A site that mixes aromatic and aliphatic side chains with charged groups and open stretches of backbone asks a binder to cover nonpolar surface without stranding polar atoms. The site studied here belongs to a peptidase M15A C-terminal domain-containing protein from Rhodohalobacter, and the binder was a helical minibinder of 67 residues. All structures and binding outcomes below were predicted by computation, and none was measured in an assay.

Target sequence, possibly one domain of the protein: MNLAKYGAPSFDIRELVPPELYKKRGNASVWHINPVMLKLLQFTKEFLSCHYGEEVSIIINDWLWGGDFTESGFRFPDTKLGSELSFHKGGLCSAADVKCRLKASNKWIPADDVRSFIFDHEKEFMAAGLTTLEAKEYTPTWVHMDCRFTGLGHILIVRPRTVGETET

Starting binder: MKDVDDITDEEFVALIRFLKKEGGMSDEEMERYVRYFRIYKSNPALASHLRFFVKVLIQIMKDVESQ

This is the structural model for those sequences.
Amino acid sequence: MNLAKYGAPSFDIRELVPPELYKKRGNASVWHINPVMLKLLQFTKEFLSCHYGEEVSIIINDWLWGGDFTESGFRFPDTKLGSELSFHKGGLCSAADVKCRLKASNKWIPADDVRSFIFDHEKEFMAAGLTTLEAKEYTPTWVHMDCRFTGLGHILIVRPRTVGETET
Amino acid sequence: MKDVDDITDEEFVALIRFLKKEGGMSDEEMERYVRYFRIYKSNPALASHLRFFVKVLIQIMKDVESQ
């Protein structure tokens, strides 16, 4: 299901949930996602597309197109990916792990370039709901975007204790 | 409850209880929705988040009611 009526016309619900949740709940899977996260994802796509002068595709899950990514948005509470307190886990999913691609050029945008753009436009991204990123040491090839409440006037950067399957 | 700016805590809890019943939301998930509603409502700087949060959840409720 396209998410236009929920303010995210560039996204399908299958990009944000694992296949198992979509099989169980279909289009109703959308209520597991924090609406602010939808707003943030749509803003990010539009702002990056304006910056690069061509359409940017934001890739979260790719199982809809035969890929291997199933847990870059919502995660079941008992998954081993990420911590038990992960903002991906359970209802009101407030995080997404994204890769960004220049659609016409067919080139991936380096995760560091996306993070640099976010910091150059910190006020705009925070107004769109972004509060938290994970450090590049934790997310070398993707960007962890998070709309959790922090109460801070700046983006919080989370640094990992262990590289790999924890804390994404 | 058509004016998202005027939704009360009781009206929001009723909305989430409806979605819990029809949508299979756990008690923990319901508590998260209520917590974030209160965070957005208590922070004037997050008023646009509150409006969007409530608007989307009402639209989901309408979609569940129509099938």

In the starting model, binder helix 3 ran past the target's Trp31, His32, Gly91 and Leu92, while its end and the following loop met Phe149. Binder helix 4 lay along the target's Lys5, Tyr6, Pro35, Val36 and Lys39. Each trial made one or two swaps in the parent, meaning the best design up to that point, and was judged against it.

## Trial 1: E29K and F53Y

The binder's Glu29, in helix 3, touched the target's Trp31 and Gly91 and hydrogen-bonded to His32. Binder Phe53, in helix 4, rested on target Pro35. With lysine and tyrosine in their places, the design was predicted to bind far worse and was dropped. It could not be placed reliably on the target. Either the charge reversal or a hydroxyl added beside a nonpolar ring could have been responsible.

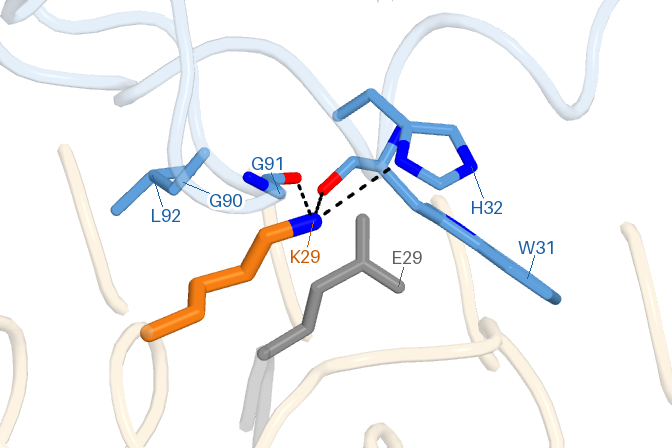
E29K near target Trp31, His32, Gly91 and Leu92, with the old side chain gray, the new one orange and target residues blue. Only one of the repeated predictions is pictured each time, with dashes for its possible hydrogen bonds; a bond that most other predictions lack is treated as absent in the text.

## Trial 2: H49Q

Glutamine replaced the binder's His49, a helix 4 residue lying against target Val36. Predicted affinity fell sharply, and the parent was kept. Gln49 hydrogen-bonded to the backbone of target Met126, but the binder shifted, and its Tyr33 lost both its packing and its backbone hydrogen bond with target Trp31. The new contacts apparently did not make up for those lost in helix 3.

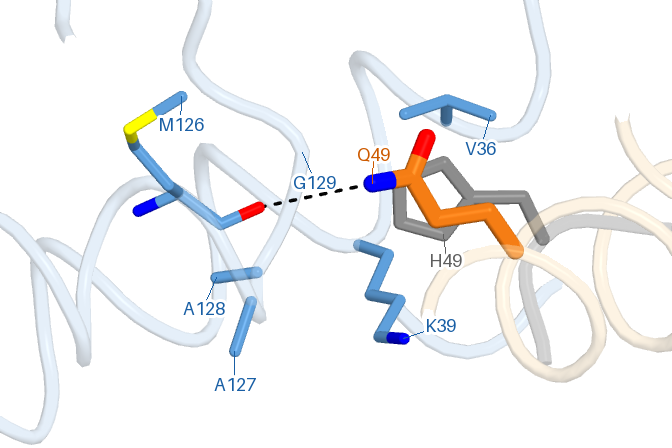
H49Q near target Val36, Lys39 and Met126.

## Trial 3: Y36W and N43G

Binder Tyr36, in helix 3, leaned on target Leu92, and Asn43, in the following loop, touched target Phe149. The pair of swaps was predicted to be strongly deleterious and was discarded. No dependable binding mode emerged. Tryptophan may have been too bulky, or glycine may have loosened the loop while removing its contact.

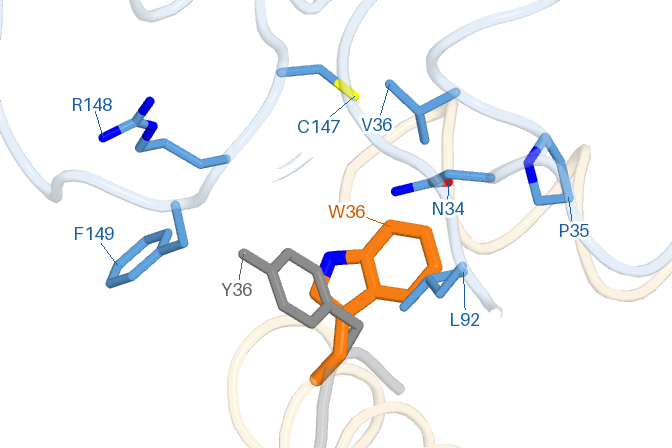
Y36W overlaid on the parent's pose, near target Asn34, Leu92 and Phe149.

## Trial 4: R32S

The binder's Arg32 reached from helix 3 to hydrogen-bond with the backbone of target Lys89, and also touched Leu92. With serine there, the design was predicted to bind better and became the parent. Ser32 gave up the hydrogen bond and sat against target Gly91 and Leu92. A small side chain probably suited this glycine-rich loop, which allows a close approach, better than a long, flexible, charged one.

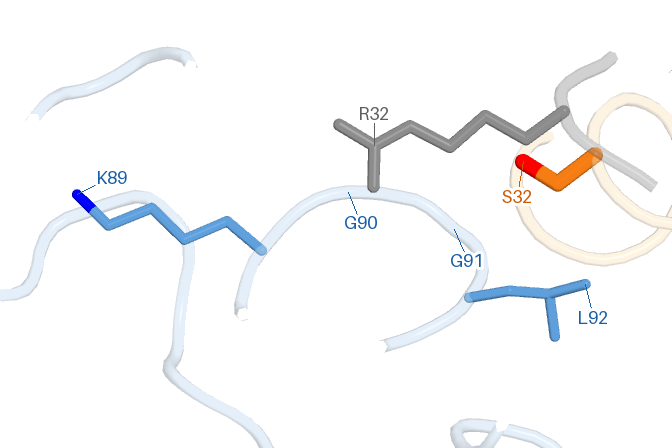
R32S beside target Lys89, Gly90, Gly91 and Leu92.

## Trial 5: E29L and L57V

In the new parent, binder Glu29 formed a salt bridge with target Arg25 and a hydrogen bond with His32. Binder Leu57, in helix 4, had no lasting contact with the target. Predicted affinity increased, and both swaps were carried forward.

Leu29 nestled among target Trp31, His32, Gly91 and Leu92, and binder Ser32 gained a hydrogen bond to the Leu92 backbone. Val57 stayed clear of the target. Covering this patch with a nonpolar side chain plausibly outweighed the lost salt bridge, although the two swaps were not tested separately.

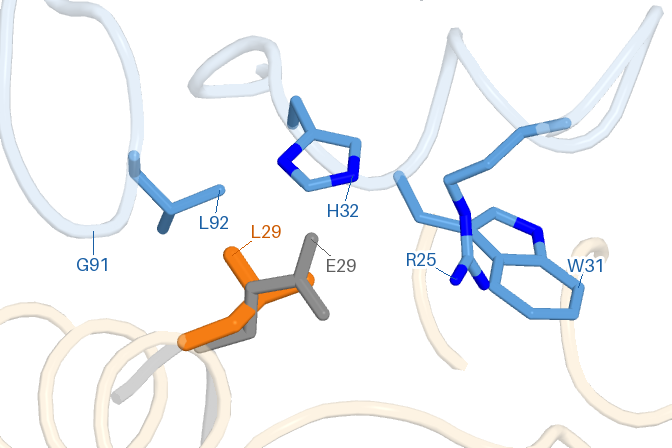
E29L among target Arg25, Trp31, His32, Gly91 and Leu92.

## Trial 6: N43H

Histidine replaced binder Asn43, the loop residue touching target Phe149. This variant was predicted to bind much worse and was set aside. The model found no convincing position for it, so the contacts offered no explanation. Asparagine often shapes the turn between helices, a role that histidine may have filled poorly.

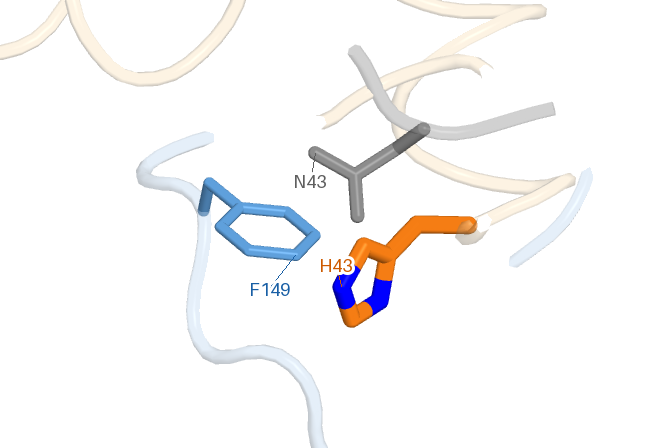
N43H beside target Phe149.

## Trial 7: S32D and F52Y

Binder Ser32 lay against target Gly91 and Leu92, bonded to the latter's backbone. Binder Phe52, in helix 4, contacted target Gly7, Pro35 and Lys39. Predicted affinity decreased steeply, so the parent stood. The variant had no well-defined placement. Aspartate could have put an unpaired charge against the target's loop, or the tyrosine hydroxyl could have lacked room.

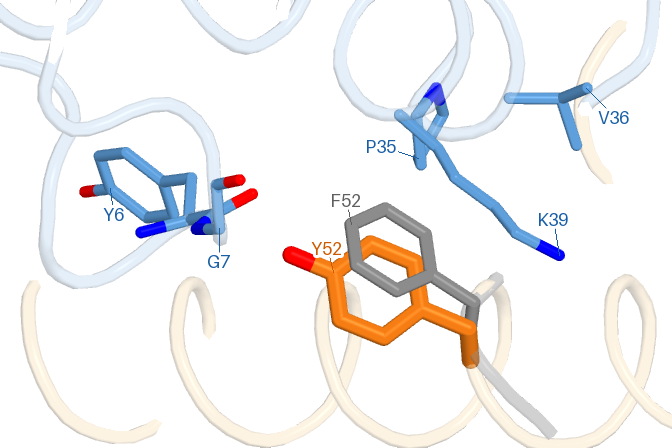
F52Y overlaid on the parent's pose, near target Gly7, Pro35 and Lys39.

## Trial 8: L29V

Valine shortened the binder's Leu29, which touched target Trp31, His32, Gly91 and Leu92. The swap was predicted to be neutral, and leucine was retained. Val29 reached only Gly91, and binder Ser32 lost its hydrogen bond. Elsewhere, binder Glu28, Tyr33 and His49 gained contacts with target Gly90, Pro35 and Lys39, respectively. These may have compensated, or nonpolar character may have mattered more than reach at position 29.

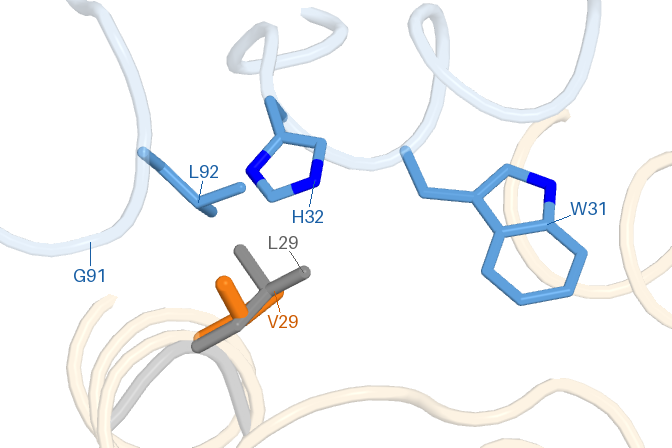
L29V near target Trp31, His32, Gly91 and Leu92.

## Trial 9: Y40F and F53N

Binder Tyr40, in helix 3, hydrogen-bonded to target Asn34 and touched Val36, while binder Phe53 covered target Pro35 and Leu92. Together the swaps were predicted to be highly deleterious, and neither was kept. The complex could not be modelled with confidence. One swap removed a hydrogen-bonding hydroxyl and the other put a small amide against nonpolar surface, so either might have caused the loss.

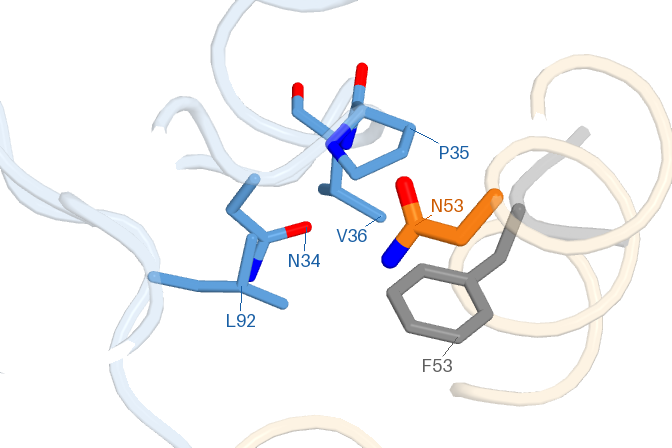
F53N overlaid on the parent's pose, near target Asn34, Pro35 and Leu92.

## Trial 10: E28L and I60S

The binder's Glu28, in helix 3, touched target Gly91, and its Ile60, in helix 4, met target Tyr6 and Trp31. Predicted affinity fell a long way, leaving the parent in place. No reliable complex was obtained. Serine would cover the two aromatic rings poorly, which made I60S the likelier cause, but E28L could not be excluded.

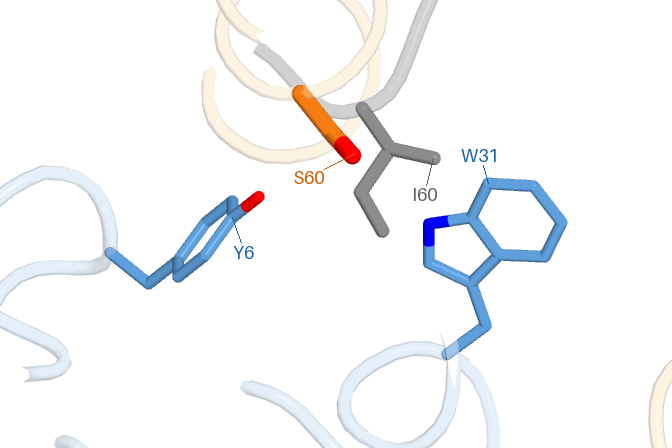
I60S overlaid on the parent's pose, near target Tyr6 and Trp31.

## Trial 11: H49Q and F52H

Both swaps lay in binder helix 4, where His49 touched target Val36 and Phe52 touched Gly7, Pro35 and Lys39. The variant was predicted to bind about as well as the parent and was not adopted.

Gln49 kept Val36, reached target Gly129 and hydrogen-bonded to the Ala127 backbone. His52 stayed against Pro35 and Lys39 and bonded to the backbone of target Tyr6 and Pro35. Polar groups must shed water to form such bonds, which may explain the lack of a net gain.

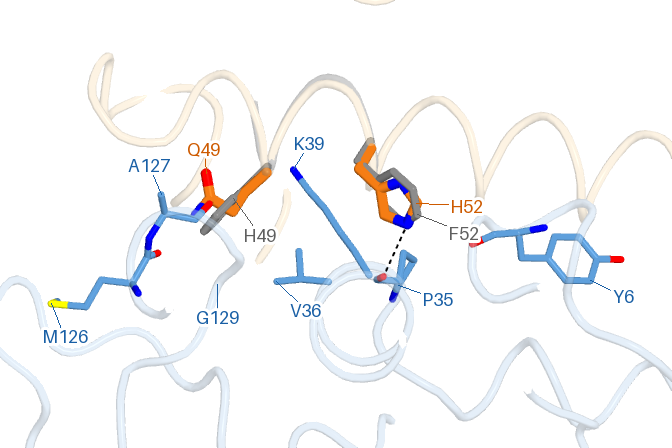
F52H and H49Q near target Tyr6, Pro35, Val36, Lys39 and Ala127.

## Trial 12: H49W and F53W

Tryptophan replaced both binder His49, next to target Val36, and binder Phe53, over target Pro35 and Leu92. Predicted affinity decreased greatly, and the variant was rejected. Trp49 hydrogen-bonded to the backbone of target Ala127, and Trp53 to Asn34. However, the binder moved, so that its Leu29 left target Trp31 and its Ser32 lost Gly91 and the bond to Leu92. The added bulk probably levered helix 3 out of position.

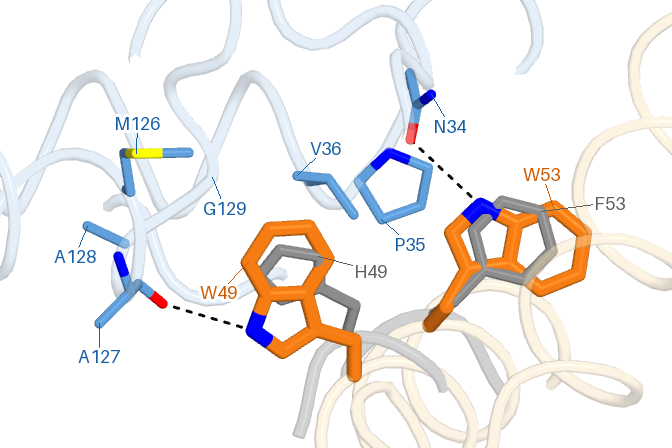
H49W and F53W near target Asn34, Pro35, Val36 and Ala127.

## Trial 13: D9E and V34L

Neither binder Asp9, in helix 2, nor binder Val34, in helix 3, made persistent contact with the target. The swaps were predicted to be beneficial, and this design became the parent. Glu9 and Leu34 also stayed away from the target, so contacts did not explain the gain. Both residues favor helices more than those they replaced, and either might have steadied the binder's fold.

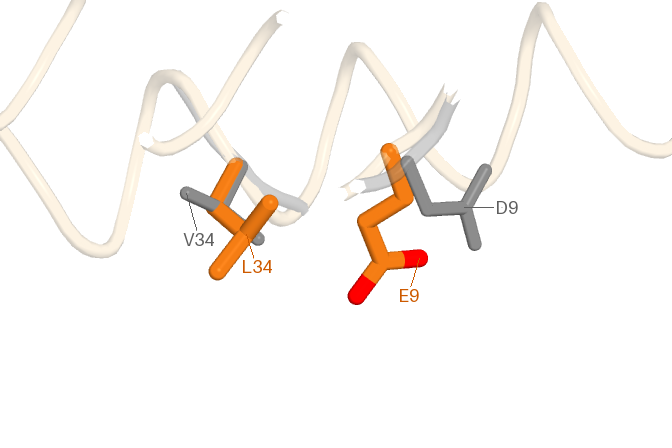
D9E and V34L, with no target residue close enough to be drawn.

## Trial 14: H49Q and F52H

This pair was now made in the parent carrying Glu9 and Leu34, where His49 still touched target Val36 and Phe52 still met Gly7, Pro35 and Lys39. The design was predicted to bind far worse and was dropped.

The binder adopted a different orientation. Gln49 only grazed target Leu85, while His52 lay against Phe87 and Arg148 and hydrogen-bonded to Ser94 and the Phe149 backbone. Since the same pair had been tolerated in trial 11, the polar replacements may have held the original arrangement only marginally.

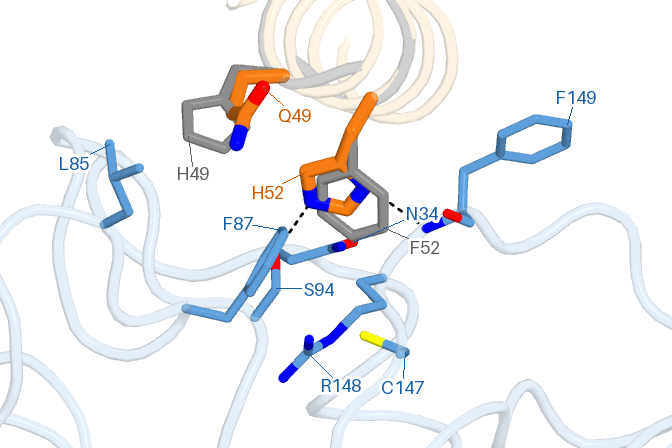
F52H and H49Q with the two binders superposed, near target Leu85, Phe87, Ser94, Arg148 and Phe149.

## Trial 15: S42A and H49Q

Binder Ser42, at the end of helix 3, had no regular partner on the target, and His49 touched target Val36. Predicted affinity was essentially unchanged, so the parent remained. Ala42 also lacked a partner. Gln49 contacted target Val36 and Gly129 and bonded to the backbone of Met126 and Ala127, but binder Ser32 lost its bond to target Leu92. The gains and the loss may have cancelled.

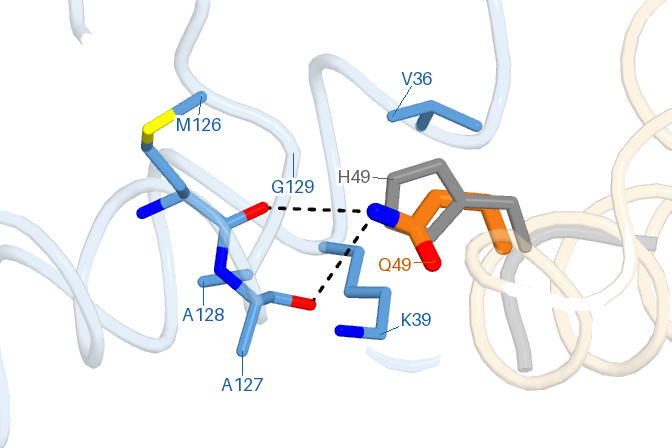
H49Q near target Val36, Met126, Ala127 and Gly129.

## Trial 16: A47K and F52H

In binder helix 4, Ala47 made no sustained target contact, whereas Phe52 lay against target Gly7, Pro35 and Lys39. The combination was predicted to be severely deleterious and was not retained. Lys47 found no partner, His52 moved to target Phe87, Ser94 and Arg148, and binder Ser32 lost its hydrogen bond. The resemblance to trial 14 suggested that Phe52 helped to hold helix 4 over Pro35, though F52H was never tested alone.

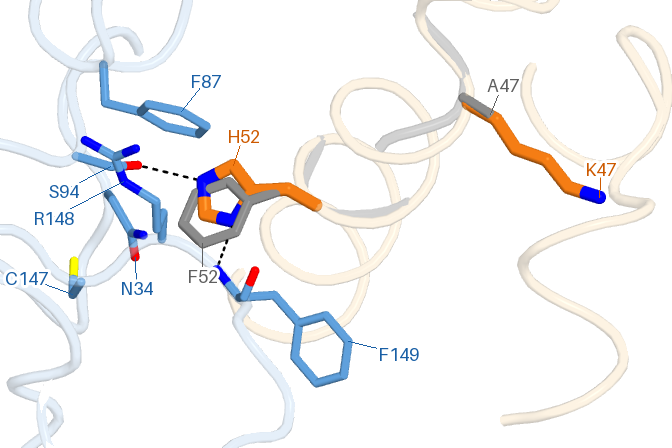
F52H and A47K with the two binders superposed, near target Phe87, Ser94 and Arg148.

## Trial 17: N43H and H49Q

Binder Asn43 touched target Phe149, and binder His49 touched target Val36. With histidine and glutamine there, predicted affinity fell markedly, and the parent was kept. Both new residues held those partners, but the binder slid. Its Met25 and Leu29 left target Trp31, which its Phe18 and Leu19 met instead. Each swap had been costly alone in an earlier parent, so both may have contributed.

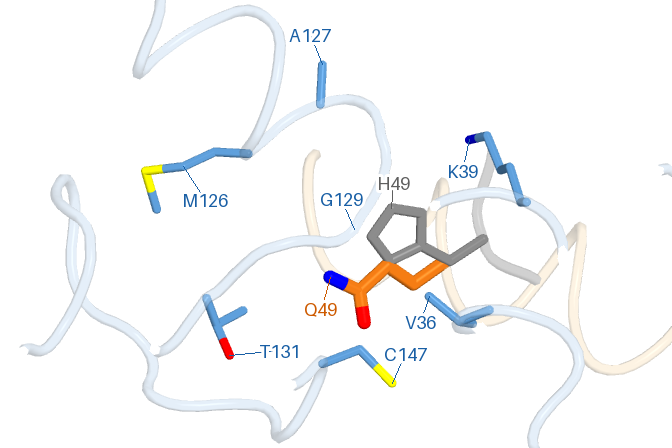
H49Q near target Val36, Lys39, Met126 and Ala127.

## The final design

The best design came from trial 13 and carried D9E, E29L, R32S, V34L and L57V. It was predicted to bind far better than the starting binder, and its interface was modelled with confidence.

Final binder: MKDVDDITEEEFVALIRFLKKEGGMSDELMESYLRYFRIYKSNPALASHLRFFVKVVIQIMKDVESQ

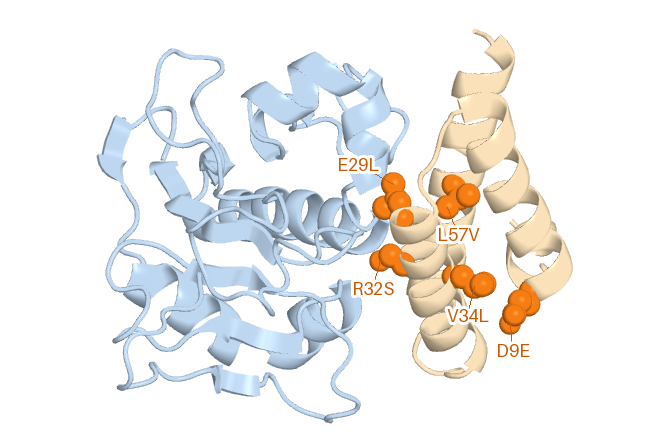
The whole final complex, with the target pale blue, the binder pale orange and the side chains that differ from the start as orange spheres.

## What the predictions favored

The predictions favored nonpolar cover for the target's Trp31 and Leu92, supplied by binder Met25, Leu29, Tyr33 and Tyr36. Position 29 accepted either leucine or valine, and position 32 was best served by a small, uncharged serine against the target's Gly91 and Leu92. Binder Tyr33 and Tyr40 added hydrogen bonds to the target's Trp31 backbone and Asn34, while Ile39, Asn43 and Leu46 surrounded target Phe149.

In helix 4, the preferred design kept phenylalanine at 52 and 53 over target Pro35, His49 against Val36, and Ile60 against Tyr6 and Trp31. At the edge, binder Asp63 paired with target Lys5. Much of this support came from paired swaps, and several of these positions were never varied.

The predictions argued against histidine at 43 and against designs with a new charge at 29 or 32, or with larger aromatics at 36, 49, 52 or 53, although most of those swaps were not isolated. Glutamine at 49 and histidine at 52 appeared only in designs that were neutral at best. Overall, preserving the fit of both helices was favored over adding hydrogen bonds, and helix-favoring residues away from the interface also accompanied a predicted gain.